# An antibody Fv against the helical face of an imine deaminase

An arginine projects from a helix of the reactive intermediate/imine deaminase of Betaproteobacteria, offering both a positive charge and a flat surface to pack against. Histidines and glutamates lie around it, and a loop of serine and glycine leads into its helix. The binder is an antibody Fv. All the structures and binding effects described here are computed, and none comes from an experiment.

Target sequence: MISASGAPSGRGPYPQAVRVGSFIFLSGQGPLDPATDEPISGSFAQQVRQTFHNVEAILAAAGLGLEHIVKITVYLSDLARIPEFNELYKAHMPQPWPARTLVQAGLRQIDVEMDVIAVDPGQALSGDSKQ

Starting Fv: VH: EVQLVQSGPELKKPGASVKVSCKASGYSFSGHYMNWVRQAPGQGLEWMGWILESVNKETYADDFKGRFVFSLDTSVSTAYLQISSLKAEDTAVYYCEREHYPDNWGQGTLVTVSS VL: DIQVTQSPSSLSASVGDRVTITCITSTDDKNSVNWYQQKPGKVPKLLISGSTKLQPGVPSRFSGSGSGTDFTLTISSLQPEDVATYYCLQEHATLTTFGQGTKVEIK

In silico complex, binder last:
């Protein structure tokens, strides 16, 4: 289990992230205030930035950064915001960009959530070792 | 406690350069935007742009593209604003501001440009 | 391209009056605005985030409302310590814009 003090501790029966071999699986991250675990009350842009901050804090607790993300699933409350989201996404995500899925979801108090899978390059997957 | 402490006032001549510092304490210098805001005497607040601490990427408002450069030194938790080729209209208070919860402003740095 | 227009640019009211300041944004994409207070000689202070969320330590006489492109800051009963310039701020994508400010004075 991975625990980051700079990210929301969560409100439910789930950790911030789980490491399995070289993979790190984050629980879905929303724009929660790390200090209060409450959704921030802000613009869509603020929510996206807070969500990236929360993801980055959890990755940092595993010794990783945004560049180690290999798959990201993005949930938006309103698909009309895709152009705005893509501008914010490009501002945060280093290249090369990971695989991405983006879908609409019924989100109650938030407008964005991100589900992240990362890989620790210091722990190679089995099957790469002998070629 | 989060604090932003800016460098002291500057008096400069037209054509010179200035570098304003903004030293942060009480938080990890990563994942946050550091904003720069200008306020000319008797005037309103102007957003100049931000720098994203974790990836050293900057965005500038249109009026501040060119002579205004943001930078970071993470080893001393300090953000910088450099203004080159100073003009009289650059006379203002310059604030650094850490985005969101709680919002945190530096005390402001007065830069005066006069001949 | 983002523009934020506040009205009025200044106002003068009596202690106890209800004061309303409006903020109109050029983008109709349901972005929230923030409201800041700057007292004379002081740094700005965030009062309201997300158009409606009152910040800790801010008196309950302050409230915010609105959505889309029209937003309002209300002071339900103006007090002497509320003399300040008030700014709305809109964020859209990577851009941020302050309104021009509204100076509030006591008659």
């Amino acid at each position: 289990m991975i625990s980051a003090s700079g990210a929301p501790s969560g409100r439910g029966p789930y950790p911030q992230a789980v490491r399995v071999g070289s993979f790190i699986f984050l629980s879905g991250q929303g724009p929660l205030d790390p200090a209060t675990d409450e959704p921030i009350s802000g613009s869509f842009a603020q929510q996206v930035r807070q969500t990236f901050h929360n993801v980055e804090a959890i990755l940092a607790a595993a010794g990783l950064g945004l560049e180690h993300i290999v798959k990201i699933t993005v949930y938006l409350s309103d698909l009309a915001r895709i152009p705005e989201f893509n501008e914010l996404y490009k501002a945060h995500m280093p290249q090369p960009w990971p695989a991405r899925t983006l879908v609409q979801a019924g989100l109650r108090q938030i407008d964005v959530e991100m589900d992240v899978i990362a890989v620790d390059p210091g722990q190679a997957l089995s099957g790469d070792s002998k070629q | 406690e989060v604090q932003l402490v800016q460098s002291g006032p500057e008096l400069k001549k037209p054509g010179a350069s200035v570098k304003v510092s903004c030293k942060a304490s009480g938080y990890s210098f990563s994942g946050h935007y550091m904003n720069w805001v200008r306020q000319a005497p008797g005037q309103g607040l102007e957003w100049m742009g931000w720098i994203l601490e974790s990836v050293n990427k900057e965005t500038y408002a249109d009026d501040f593209k060119g002579r205004f450069v943001f930078s970071l030194d993470t080893s001393v938790s300090t953000a910088y604003l450099q203004i080159s080729s100073l003009k009289a209209e650059d006379t203002a208070v310059y604030y650094c501001e850490r985005e969101h919860y709680p919002d945190n402003w530096g005390q402001g740095t007065l830069v005066t440009v006069s001949s | 391209d983002i523009q934020v227009t506040q009205s009025p640019s200044s106002l003068s009211a009596s202690v106890g009056d209800r004061v309303t300041i409006t903020c109109i944004t050029s983008t109709d994409d349901k972005n929230s605005v923030n409201w800041y207070q700057q007292k004379p000689g002081k740094v700005p202070k965030l009062l309201i985030s997300g158009s409606t969320k009152l910040q800790p330590g801010v008196p309950s006489r302050f409230s915010g409302s609105g959505s889309g492109t029209d937003f309002t800051l209300t002071i339900s009963s103006l007090q002497p310590e509320d003399v300040a310039t008030y700014y709305c701020l809109q964020e859209h994508a990577t851009l941020t814009t302050f309104g021009q400010g509204t100076k509030v004075e006591i008659k």

Numbering runs sequentially along each chain. Binder residues are marked heavy or light, and unmarked residues belong to the target. At the outset, heavy Glu99 and light Glu91 form salt bridges with that arginine, Arg49. Heavy Tyr33 lies against Arg49 and His92, and light CDR3 rests on Glu84, Glu87 and Leu88. Each mutant is built on and compared with the incumbent, the best design so far.

## The helical face and its margins

For this binder, heavy Ser30Gln + heavy Tyr33Trp is predicted to be binding-neutral. In CDR1, heavy Trp33 keeps the tyrosine's packing on Arg49 and His92 but drops its hydrogen bond to His92. Heavy position 30 merely trades a glancing contact with His53 for one with Glu56. Either aromatic ring seems to suit the site, and the starting design remains the incumbent.

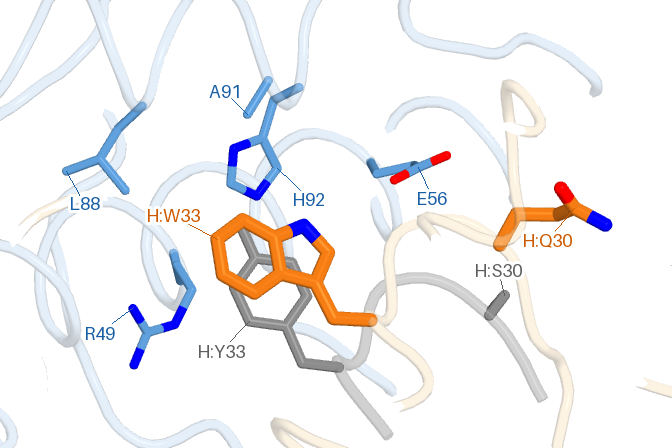
Heavy Tyr33Trp and heavy Ser30Gln near Arg49, Glu56 and His92, with old side chains gray, new ones orange and target residues blue. The close-ups each come from a single predicted structure, whose polar contacts are dashed; a bond that most other predictions lack is treated as absent in the text.

Relative to the incumbent, heavy Ser28Asn + heavy Tyr101His gives an equivalent predicted binder. Neither position, in CDR1 and CDR3 respectively, has a steady contact with the target before or after, which probably explains the indifference. Neither mutation is kept.

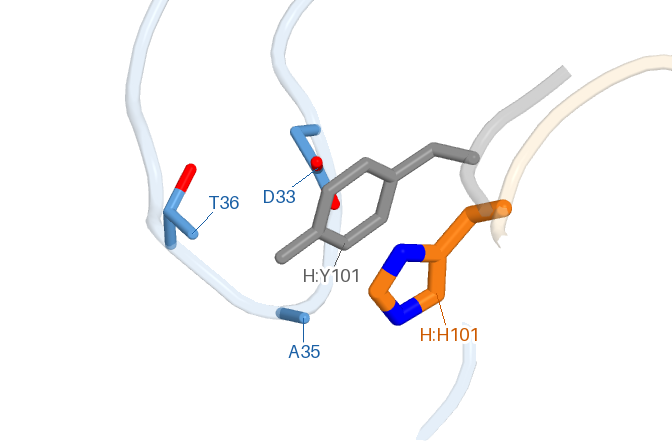
Heavy Tyr101His, shown with Asp33, Ala35 and Thr36.

The heavy Val55Thr + light Ser32Pro mutant is predicted to be better able to bind, and becomes the incumbent. In CDR1, light Ser32 only brushes Ser43, whereas proline packs on Gly42 and Ser43. Its compact, rigid ring plausibly suits a loop whose small side chains leave the backbone exposed. Heavy position 55 grazes Ala91 and His92 either way. Elsewhere, light Lys30 gains a salt bridge with Asp78, light Asp29 no longer crowds the like-charged Glu84, and heavy Lys57 and heavy Tyr101 pack on Ala91 and Ile40 respectively. Proline is the likelier contributor, but it is not tested alone.

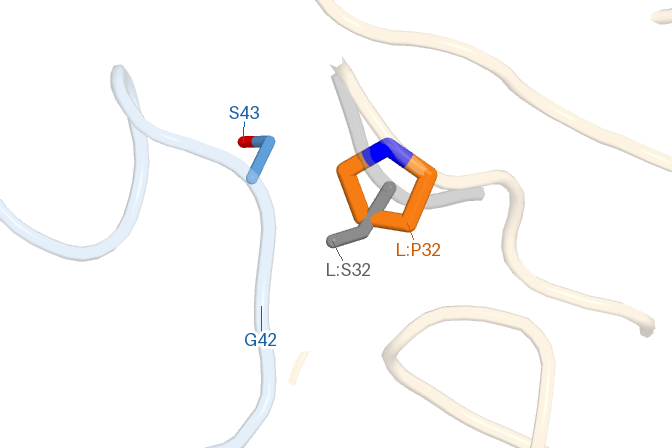
Light Ser32Pro beside Gly42 and Ser43.

As far as predicted binding goes, heavy Glu99Gln + light His92Arg is detrimental, and is dropped. Heavy Glu99 packs on Arg49 and pairs with its charge, while the neutral glutamine only skims Gln46 and Arg49. Light His92 packs on Glu84, but arginine hardly reaches Glu84 or Glu87, despite its complementary charge. Either loss could account for the decline, which new packing of heavy Trp50 on Ala91 does not offset.

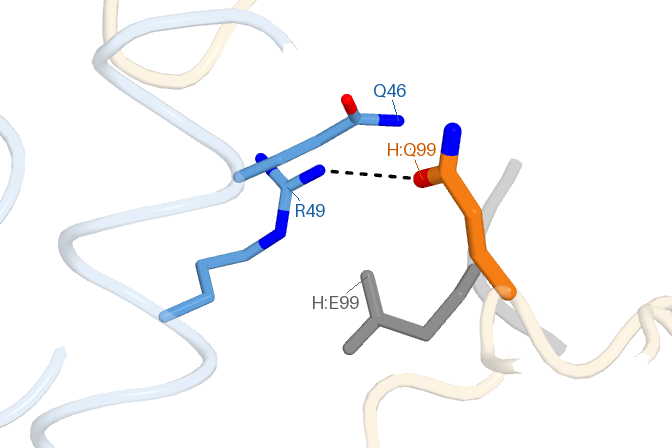
Heavy Glu99Gln beside Gln46 and Arg49.

## The loop around Ser41

Introducing light Ser49His leaves the computed affinity about where it was. This framework serine hydrogen-bonds to both the backbone and the side chain of Ser41. Histidine keeps the backbone bond, packs on Ser41 and Gly42, and hydrogen-bonds to Gln46. The added contacts bring no evident advantage, so the serine stays.

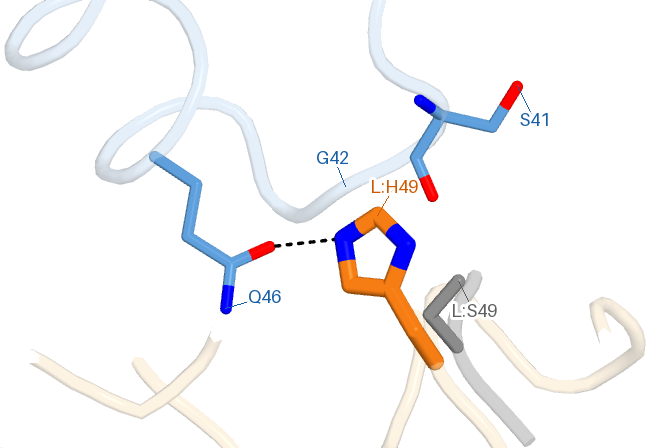
Light Ser49His with Ser41, Gly42 and Gln46.

For this binder, heavy Tyr101Phe is expected to make little difference to binding. Removing the hydroxyl preserves packing on Ile40 and gives up packing on Ser41. That contact appears dispensable, and the incumbent stands.

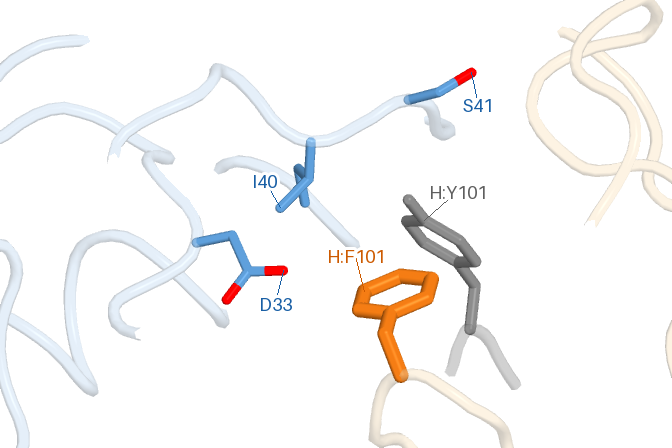
Heavy Tyr101Phe near Asp33, Ile40 and Ser41, with the old binder laid onto the new pose.

## Glu56 and the first loops of both chains

Relative to the incumbent, heavy Gly31Arg + light Asp29Asn makes the Fv a better predicted binder, and both mutations are carried forward. With no side chain, heavy Gly31 only grazes His53, Glu56 and His92. Arginine packs on Glu56 and Leu66 and forms a salt bridge with Glu56, using both its long aliphatic stem and its charged tip. Light Asn29 loses the aspartate's backbone hydrogen bond to Arg81 but also removes a negative charge near an acidic patch. The contacts point to the arginine, though the two effects cannot be separated.

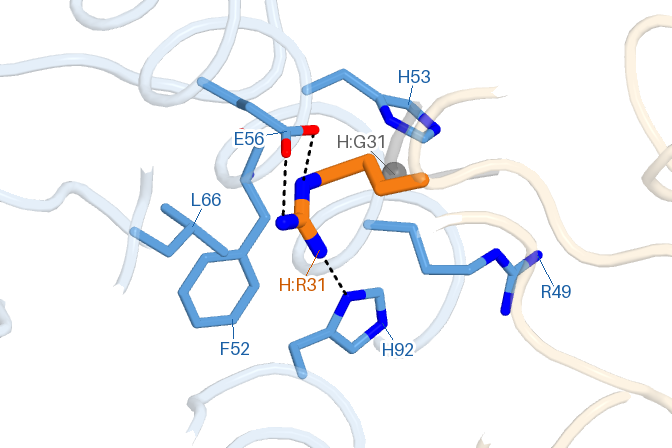
Heavy Gly31Arg among Phe52, His53, Glu56, Leu66 and His92.

The heavy Arg31Lys + light Pro32Ser mutant is predicted to be far less able to bind, and is discarded. Heavy Lys31 retains the charge but neither the Glu56 salt bridge nor the Leu66 packing, making a backbone hydrogen bond to His53 instead. Light Ser32 only brushes Ser43 and Phe44, and its neighbor, light Asn31, loses hydrogen bonds to the Phe44 backbone and Glu84. Both chains loosen their hold, so the cost cannot be assigned to one mutation.

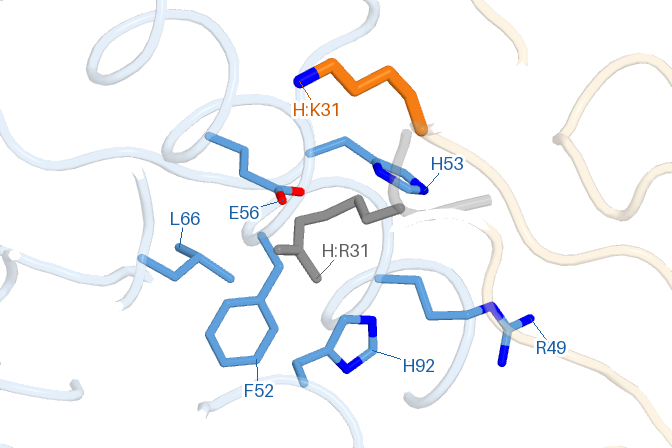
Heavy Arg31Lys among Phe52, His53, Glu56, Leu66 and His92.

In terms of modelled binding, heavy Leu52Tyr + light Pro32Ala is detrimental, and the incumbent stays. In CDR2, heavy Tyr52 packs on His92 as leucine does and adds a hydrogen bond to Glu56, as does heavy Ser54. Heavy Arg31, however, loses its salt bridge and its Leu66 packing, perhaps through competition for the glutamate. Light Ala32 makes only faint contact with Gly42 and Ser43, where proline sits closely.

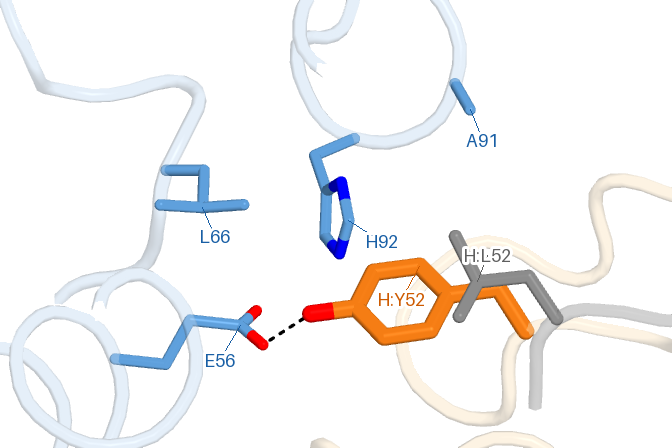
Heavy Leu52Tyr with Glu56, Leu66, Ala91 and His92.

## The light chain between Gly42 and Glu87

Introducing light Asn31Val greatly lowers the predicted affinity, and the mutant is rejected. The asparagine packs on Ser43 and hydrogen-bonds to the Phe44 backbone and Glu84, linking separate stretches of the target. With valine, no reliable bound arrangement emerges. Its branched hydrocarbon side chain cannot make hydrogen bonds, the likely reason this single change costs so much.

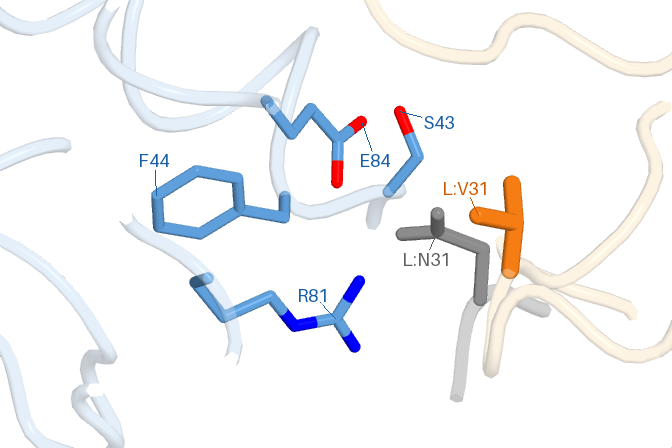
Light Asn31Val with Ser43, Phe44, Arg81 and Glu84.

For this binder, light Pro32Leu + light Gly50Ser is predicted to hinder binding, and is not kept. Although larger than proline, light Leu32 finds no steady contact, suggesting that shape matters more here than hydrophobic bulk. In CDR2, light Ser50 skims the Ser41 loop much as glycine does. Light Asn31 again loses its bond to the Phe44 backbone, and heavy Arg31 leaves Leu66.

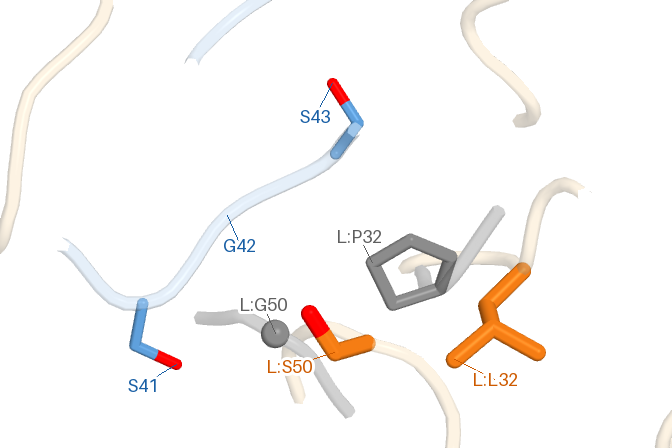
Light Gly50Ser and light Pro32Leu beside Ser41, Gly42 and Ser43.

Relative to the incumbent, light Pro32Ser + light Glu91His yields a poorer predicted binder, and is set aside. In CDR3, light Glu91 packs on Ala45, hydrogen-bonds to Gln46 and pairs with Arg49, whereas histidine only packs on Gln46. Light Ser32 retains Ser43 but not Gly42. The bond from light Asn31 to Phe44 disappears, as do the links from heavy Arg31 to Glu56 and Leu66, so the disturbance seems to spread across the interface.

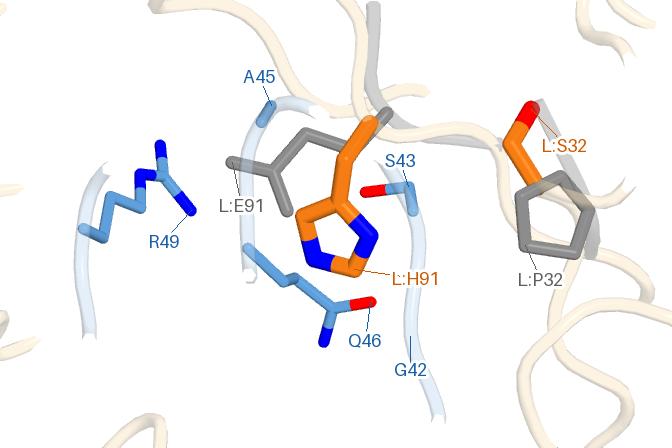
Light Glu91His and light Pro32Ser with Gly42, Ser43, Ala45, Gln46 and Arg49.

The light Pro32Leu + light Ala93His mutant is expected to be far less able to bind, and is also dropped. Light Ala93 packs on Glu84 and Glu87 and hydrogen-bonds to Glu84 through its own backbone. The mutant has no dependable modelled pose in which to inspect contacts. The same leucine does less harm when paired with light Gly50Ser, hinting that histidine is too bulky for this close approach.

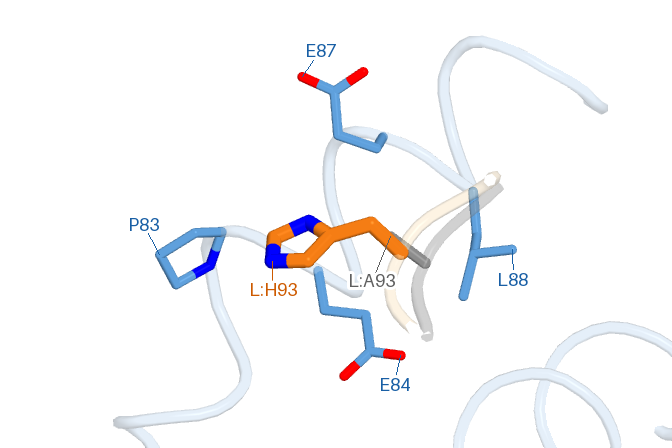
Light Ala93His with Pro83, Glu84, Glu87 and Leu88.

## Around Gln46, Arg49 and His53

As far as computed binding goes, heavy Ser54Asn + heavy Tyr101Asp is beneficial, and this mutant becomes the incumbent. Heavy Ser54 has no steady contact at this stage, while the longer asparagine hydrogen-bonds to Glu56. Heavy Asp101 gives up the tyrosine's packing on Ile40 and only brushes Ser41 and Gln46. Light Ser49 and light Lys53 also lose contacts with Ser41. The new bond may help, but the contacts do not fully explain the gain.

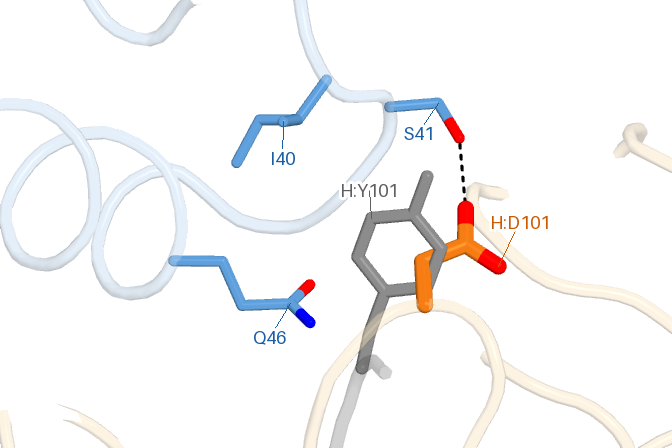
Heavy Tyr101Asp with Ile40, Ser41 and Gln46.

Introducing heavy Glu99Asp raises the predicted affinity, and it is carried forward. Glutamate here hydrogen-bonds to Gln46 and pairs with Arg49. The shorter aspartate keeps the salt bridge, packs on Arg49 and bonds to Gln46 through its own backbone. Heavy CDR1 gains hydrogen bonds, from the heavy Arg31 backbone and heavy His32 to Arg49, and from heavy Tyr33 to the Ala45 backbone. Light Glu91 loses its Arg49 salt bridge. The shorter acid probably lets the heavy chain settle more closely around the arginine.

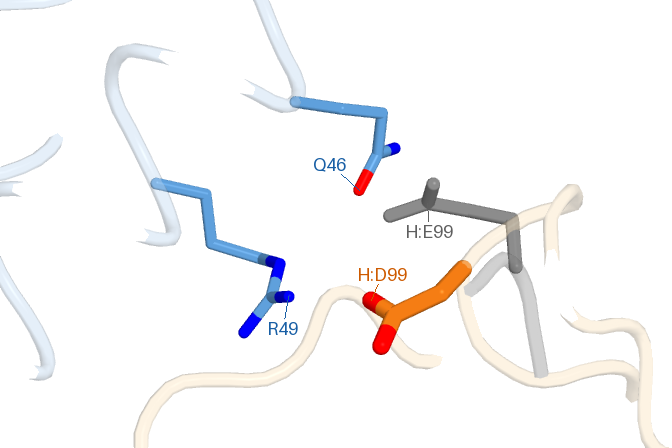
Heavy Glu99Asp beside Gln46 and Arg49.

For this binder, heavy His32Tyr + light Ala93Gly is predicted to hinder binding, and is not adopted. Heavy Tyr32 trades the histidine's bond to Arg49 for packing and hydrogen bonding with His53. Heavy Arg31 loses bonds to Arg49 and His92, and heavy Tyr33 its bond to Ala45. Light Gly93 keeps the backbone bond to Glu84 but lacks the methyl group that packs on Glu84 and Glu87. Either mutation may be responsible, and the restored salt bridge from light Glu91 to Arg49 does not compensate.

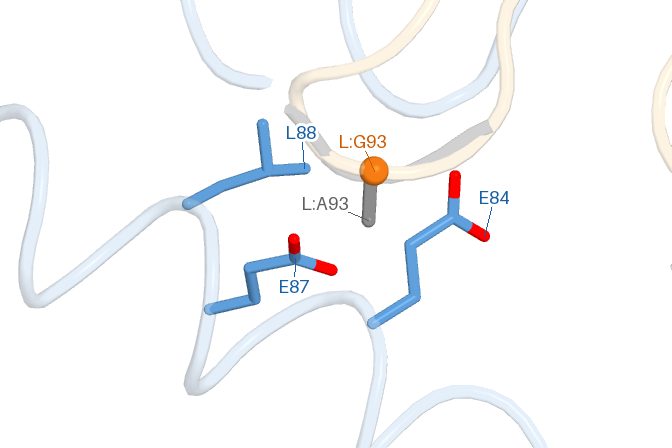
Light Ala93Gly with Glu84, Glu87 and Leu88.

## The interface as a whole

The best design is the heavy Glu99Asp mutant, which also carries heavy Gly31Arg + Ser54Asn + Val55Thr + Tyr101Asp and light Asp29Asn + Ser32Pro. It is predicted to bind far better than the starting Fv, and its interface is modelled with confidence.

Final Fv: VH: EVQLVQSGPELKKPGASVKVSCKASGYSFSRHYMNWVRQAPGQGLEWMGWILENTNKETYADDFKGRFVFSLDTSVSTAYLQISSLKAEDTAVYYCERDHDPDNWGQGTLVTVSS VL: DIQVTQSPSSLSASVGDRVTITCITSTDNKNPVNWYQQKPGKVPKLLISGSTKLQPGVPSRFSGSGSGTDFTLTISSLQPEDVATYYCLQEHATLTTFGQGTKVEIK

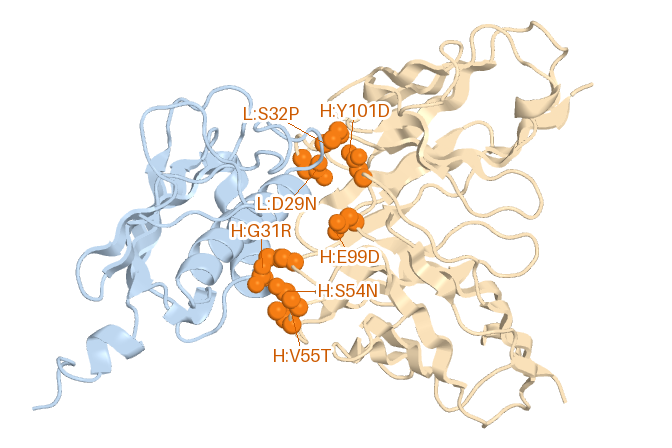
The whole final complex, with the target pale blue, the binder pale orange and the side chains that differ from the start as orange spheres.

The predictions favor surrounding Arg49 with a short acid at heavy 99, histidine at heavy 32 and an aromatic ring at heavy 33. Beside these, arginine at heavy 31 pairs with Glu56 and packs on Phe52, His53 and His92, while heavy Leu52 and heavy Lys57 hold the helix end from Lys90 to His92.

On the light chain, they favor proline at 32 against Gly42 and Ser43, glutamate at 91 toward Ser43 and Gln46, and histidine at 92 with a small alanine at 93 against Glu84 and Glu87. The clearest single requirement is the amide of light Asn31, which bridges Phe44 and Glu84. Heavy 28, 30 and 101 and light 49 appear more tolerant.

The predictions argue against a hydrophobic replacement for light Asn31. Less directly, since these mutations come in pairs, they discourage replacing light Pro32, neutralizing heavy 99 or light 91, enlarging or removing the side chain at light 93, and treating lysine as a substitute for heavy Arg31.